Researcher: A tryptophan, the only one in the target, sits on a strand in the middle of this site. The target is a DUF6883 domain-containing protein from Cyanophyceae, and the binder is a nanobody.

The target sequence is MTAIRQLATTNKAVEDNTNEYGTFYTIAGNLQGVNGQNLAVITVWLESKHDGSFRFITLKPKKD

The starting nanobody is QVQLVESGGGSVQPGESLRLSCQASGRIDFFLAMAWYRQAPGKQRELVARISAGGTITYGDSAWGRFTISRDNTRNTVYLQMTSLNVEDTAVYYCNGLRARIGPRIGLVDYWGRGTQVTVSS

A model of the two together, with the target as the first chain:
């Protein structure tokens, strides 16, 4: 039982696309549940054109 | 934990140049952004320069035209090239890395180095 007690492994931040709000990045990761099961996920982040700050947008399951 | 270690600080005379280096214990392309901040005595910490994973660079007001941030992913190192230094640039310079935290709470985590002193005096 480790995943909920720890941050998931994070991978390379990959630039995805750019729009009027800024630049989007995707980061693949794994969430490890209390029973040791892994859930592969994709997280989406936005780098703001306004001030360069980052914010989390969404999380979705990673499809093979 | 990821460690960031600054080097290259020191004492110089006005008009001279310095290059600061920040070595990461892990891969720097796992960070959303890397940055240099500085803090002079009695002042708040301020952004000097930031470079995002996609290569976008933002300079703070104090750095415009004189300082250049760059990174070398193969050496896991971020640099700050400082030119035309003056006494107002005297400060402790800190390396910063912004990383995603993906876990029970999703968010952003800042990693900070211990800082390197830059002193500009006659």

Modeller: Every structure and binding change here is a computer prediction, not a measurement. Numbering runs sequentially along each chain, with no antibody scheme. That tryptophan is target W45, which shares a hydrophobic strand surface with Y25, I27 and F54, bordered by a loop running from Q6 to A13.

Researcher: The first round changes the binder by F30W/A53L/G54Y. Is predicted binding up, down or flat?

Modeller: Far down, with no reliable placement of the binder. In CDR1, F30 originally rests against target N11 and K12, while A53 and G54 in CDR2 meet target Y25. All three grow, so crowding is plausible, but no single change can be blamed.

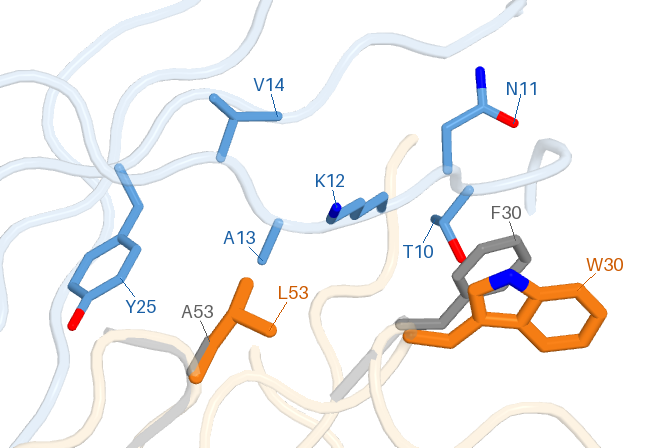
F30W and A53L, overlaid on the earlier pose near target N11, K12 and Y25, with old side chains gray, new ones orange and target residues blue. Dashes in these pictures mark polar contacts in a single prediction; a bond that most other predictions lack is treated as absent in the text.

Researcher: Imagine a version differing from the start only by L32D. How would its affinity compare?

Modeller: Predicted affinity is far lower, and the pose becomes uncertain. Binder L32, in CDR1, nestles among target Y25, I27, W45 and F54. Aspartate would probably have to shed water there with nothing to offset its charge.

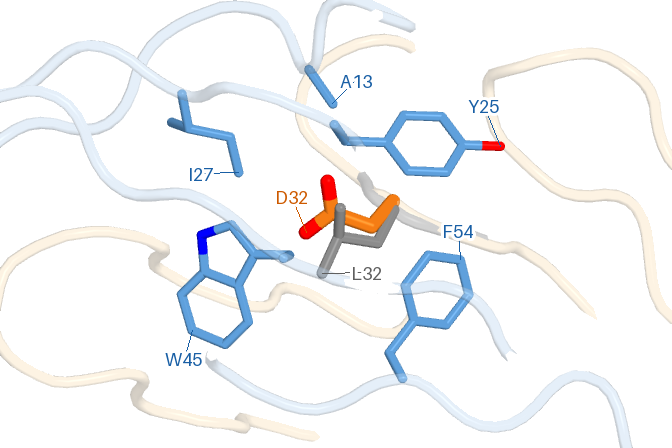
L32D, overlaid on the earlier pose among target Y25, I27, W45 and F54.

Researcher: Does A53L/G54A undermine what the starting design does well?

Modeller: No, it is predicted to build on it, and becomes the best design so far. Binder L53 reaches target A13 as well as Y25. Binder A54 keeps the backbone hydrogen bond to target Y25 and adds contact with that ring and E15. Modest extra bulk seems to fill spare room, although binder D29 loses its backbone bond to target A13, and binder L32 slips off target I27 and W45.

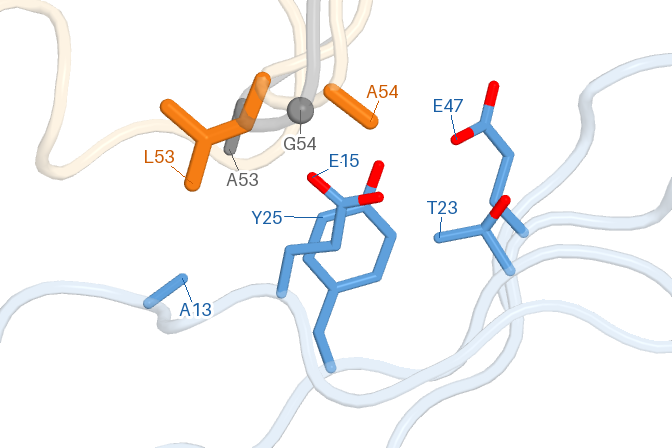
A53L and G54A beside target A13, E15 and Y25.

Researcher: What is the predicted binding consequence of L53W?

Modeller: Decline, and a large one, leaving no dependable pose. Binder L53 fits against target A13 and Y25, in a space that probably cannot take a rigid double ring.

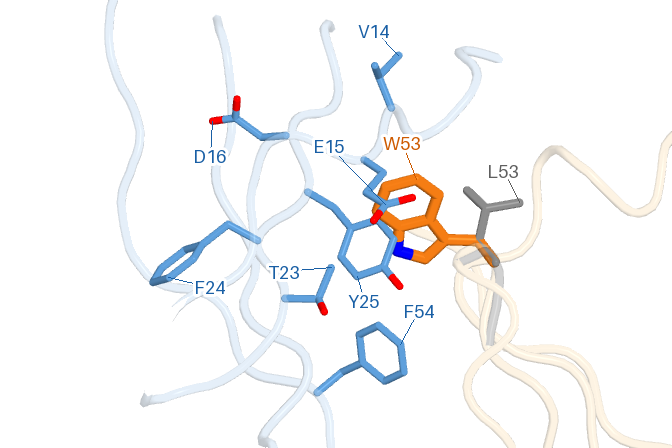
L53W, overlaid on the earlier pose near target V14, E15 and Y25.

Researcher: Up, down or flat after R101S/I106W, both in CDR3?

Modeller: Predicted binding is down. Binder position 101 merely trades a glancing touch on target W45 for one on A8. Binder I106 lies against target W45, F56 and L59; tryptophan keeps the latter two but swaps W45 for T43. Leaving W45 may be the cost, though the changes are not separated.

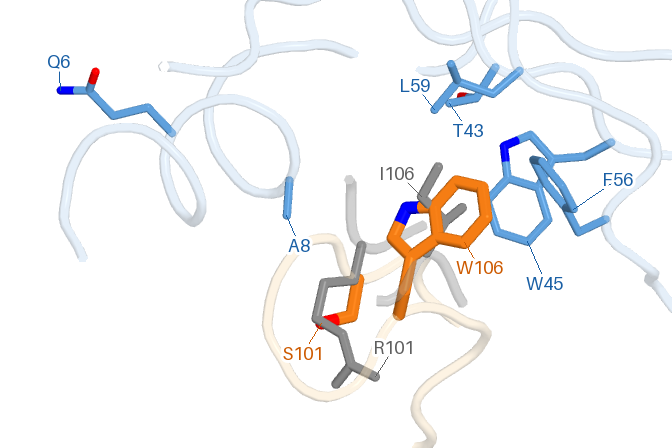
R101S and I106W near target A8, T43, W45, F56 and L59.

Researcher: Suppose the best design so far takes F30N/A54G. How would affinity compare?

Modeller: It is predicted to be lower. Binder N30 hydrogen-bonds to the backbone of target T10 but gives up the phenylalanine's contact with N11 and K12. Glycine at binder 54 keeps its backbone bond but loses the methyl contacts with target E15 and Y25. Lost packing seems to outweigh the new bond, even though binder R27 no longer sits near the like charge of target K12.

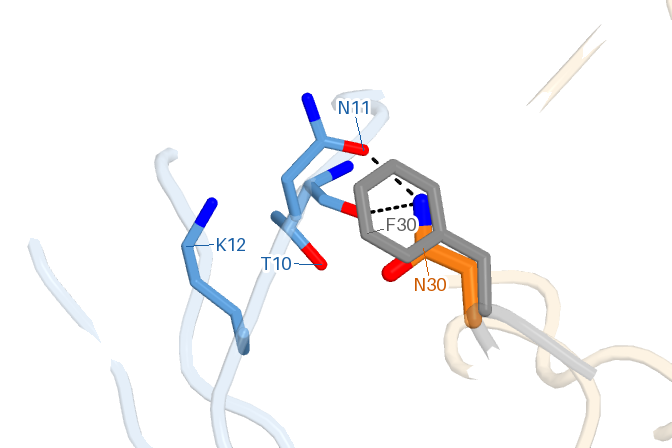
F30N beside target T10, N11 and K12.

Researcher: Does F30T/R99G/R101E undermine the interface?

Modeller: No, predicted binding improves, and this is now the best design so far. Binder T30 settles against target T10 and N11, and binder E101 against target Q6. Binder G99 only grazes target A8, giving up the arginine's hydrogen bond to the T9 backbone. Meanwhile binder D29 regains its bond to target A13, and binder L32 returns to target I27 and W45. Smaller side chains may let the loops seat better, but the credit belongs to the set.

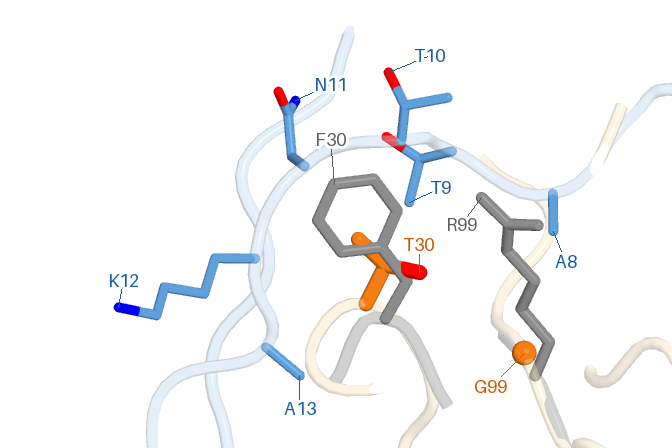
F30T and R99G along the target loop from A8 to A13.

Researcher: A verdict on the predicted effect of T30D/A100L?

Modeller: Decline, a steep one, with the binder's position unresolved. Binder A100, in CDR3, touches target W45 while its backbone pairs with target T9, so leucine may not fit. Aspartate at binder 30 also puts a charge where threonine meets target T10 and N11. Either could be responsible.

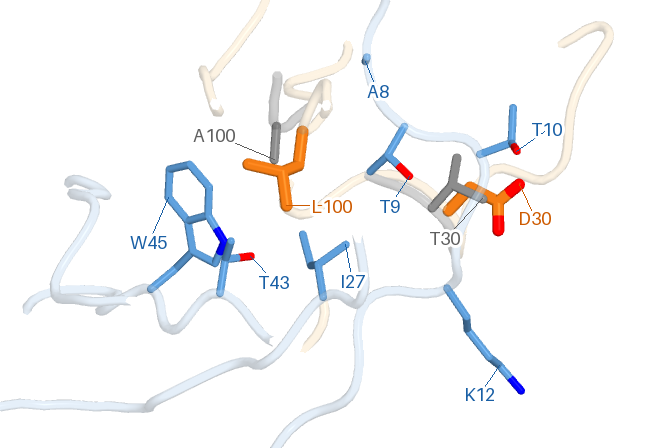
T30D and A100L, overlaid on the earlier pose near target T9, T10, K12 and W45.

Researcher: Which way does binding go after T58S/I102Q?

Modeller: Far down in the prediction, and no trustworthy pose emerges. Binder T58, in CDR2, only brushes target D51 and G52, whereas I102 in CDR3 covers target I27, G29 and T43. A polar amide on that largely nonpolar patch is the likelier culprit, though that is an inference.

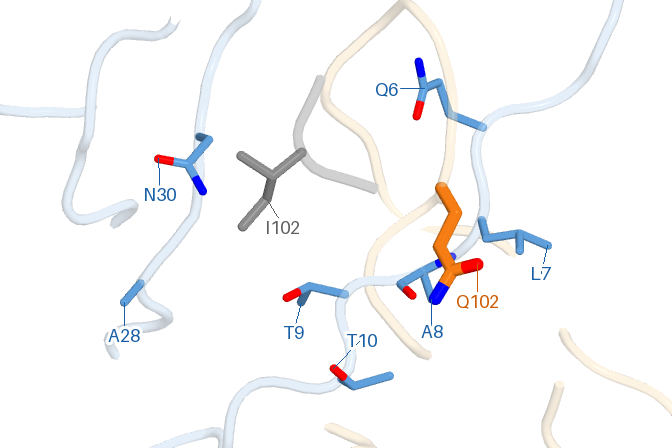
I102Q, overlaid on the earlier pose near target T9, T10, A28 and N30.

Researcher: Picture a version differing only by G107R/Y111Q. Higher, lower or comparable affinity?

Modeller: Lower, as modelled, and the binder sits differently. In CDR3, G107 skims target W45, while Y111 leans on target A8 and hydrogen-bonds to its backbone. Neither replacement finds a lasting contact, and the shifted pose makes the cause hard to assign.

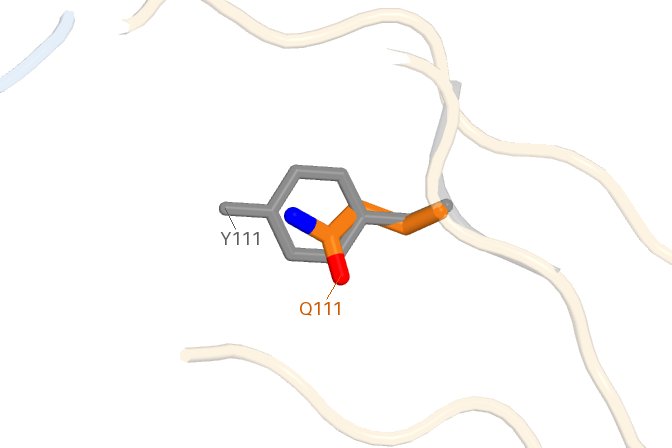
Y111Q, with the old binder overlaid on the new pose and no target residue close enough to draw.

Researcher: Does T56H undermine what the best design so far does well?

Modeller: No, it builds on it in the prediction and is carried forward. Threonine at this CDR2 position simply touches target E47. Histidine keeps that contact, hydrogen-bonds to E47 and reaches target T23. As the only change, it earns the credit, probably because its ring offers both surface and a donor for the carboxylate.

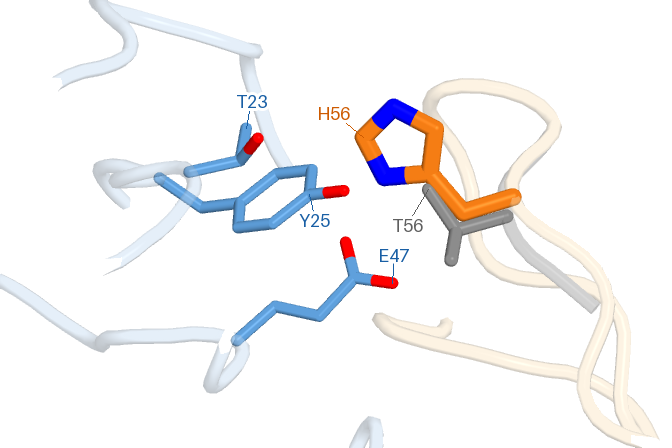
T56H beside target T23, Y25 and E47.

Researcher: Sum up the predicted effect of E101K/G107W.

Modeller: Decline. In the best design so far, binder E101 forms a salt bridge with target R5; lysine reverses the charge and holds no stable contact. Binder W107 still only skims target W45. Binder R50 loses its bond to the target G52 backbone and binder Y111 lets go of target A8, while a backbone bond appears between binder G103 and target Q32. Both the charge reversal and the rearrangement may contribute.

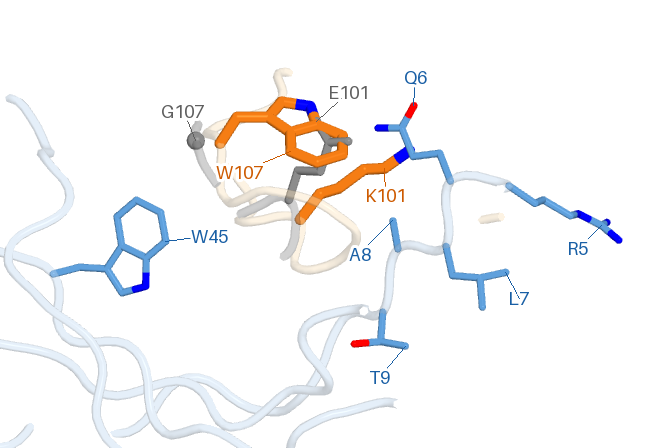
E101K and G107W near target R5, Q6 and W45.

Researcher: Up, down or flat after V109L/Y111S?

Modeller: Predicted binding is up, making this the best design so far. In CDR3, V109 hardly reaches target A8, but the longer leucine lies against both L7 and A8. Binder S111 gives up the tyrosine's hydrogen bond and most of its contact with target A8. Leucine plausibly takes over the hold on this loop, though the two come as a pair.

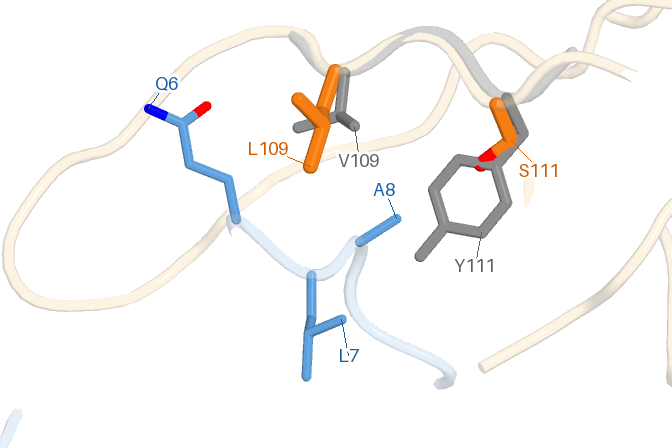
V109L and Y111S beside target Q6, L7 and A8.

Researcher: Imagine L108D as the only difference. How would affinity compare?

Modeller: It is expected to be far lower, with no credible placement. Binder L108, in CDR3, rests on target W45 and F54. As at binder 32, aspartate removes a hydrophobic contact and would probably bury a charge against aromatic rings.

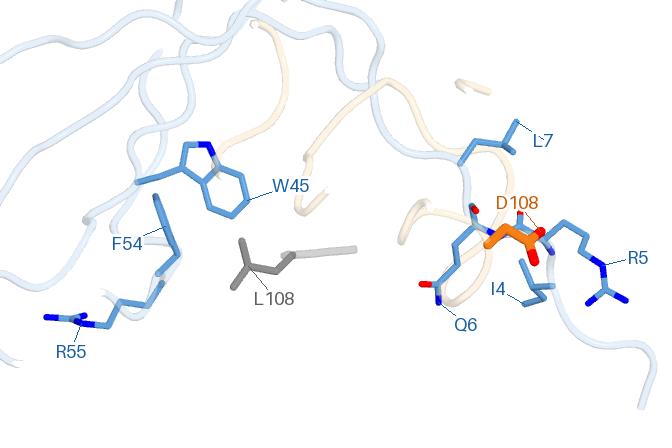
L108D, overlaid on the earlier pose near target W45, F54 and R55.

Researcher: Does L32W/L53F/G107I undermine the interface?

Modeller: Yes, severely in the prediction, and the pose is left in doubt. Binder L32 already fills the space among target Y25, I27, W45 and F54, binder L53 meets target A13 and Y25, and binder G107 passes close to target W45. Enlarging all three probably overfills the interface, so hydrophobicity alone seems insufficient.

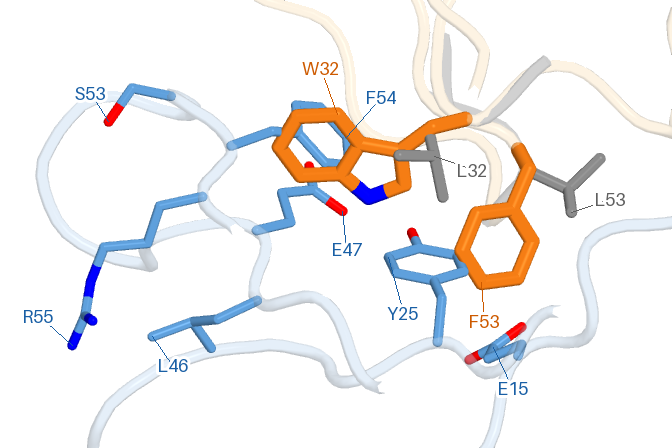
L32W and L53F, overlaid on the earlier pose near target E15, Y25 and F54.

Researcher: And a verdict on the predicted effect of I102E/S111Y?

Modeller: Decline, by a wide margin. Binder I102 spans target T9, I27, G29 and T43, but glutamate keeps only T9. The restored tyrosine at binder 111 just grazes target T9. Binder Q1 also loses target L7 and A8, and binder T30 loses target N11. Together with the glutamine variant, this suggests that binder 102 needs to be nonpolar, though neither change appears alone.

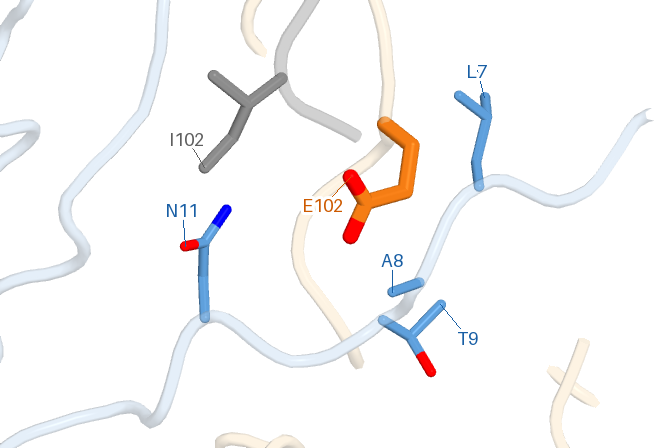
I102E, with the old binder overlaid on the new pose near target L7, A8, T9 and N11.

Researcher: Which design is best overall?

Modeller: The one carrying F30T/A53L/G54A/T56H/R99G/R101E/V109L/Y111S. It is predicted to bind far better than the start, with a confidently modelled interface.

Its sequence is QVQLVESGGGSVQPGESLRLSCQASGRIDTFLAMAWYRQAPGKQRELVARISLAGHITYGDSAWGRFTISRDNTRNTVYLQMTSLNVEDTAVYYCNGLGAEIGPRIGLLDSWGRGTQVTVSS

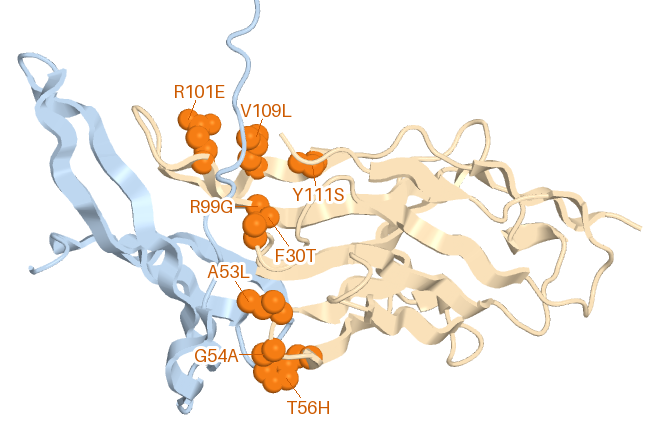
The whole final complex, with the target pale blue, the binder pale orange and side chains that differ from the start as orange spheres.

Researcher: So what does this target want from a binder?

Modeller: The predictions favor aliphatic side chains over the target's hydrophobic strands: binder L32 and L108 on target W45 and F54, binder I102 on target I27 and T43, and binder I106 and a small A100 on target W45. Around target Y25, they favor leucine at binder 53 and alanine at 54, with histidine at 56 bonding to target E47.

Along the target's loop, the favored combination is threonine at binder 30, glycine at 99, glutamate at 101 and leucine at 109 with serine at 111, while binder D29 and A100 pair backbones with target A13 and T9. Those preferences come from grouped changes, so each is less certain.

The clearest things to avoid are aspartate at binder 32 or 108 and tryptophan at 53. More tentatively, the predictions disfavor polar side chains at binder 102 and added bulk at 100, 106 or 107.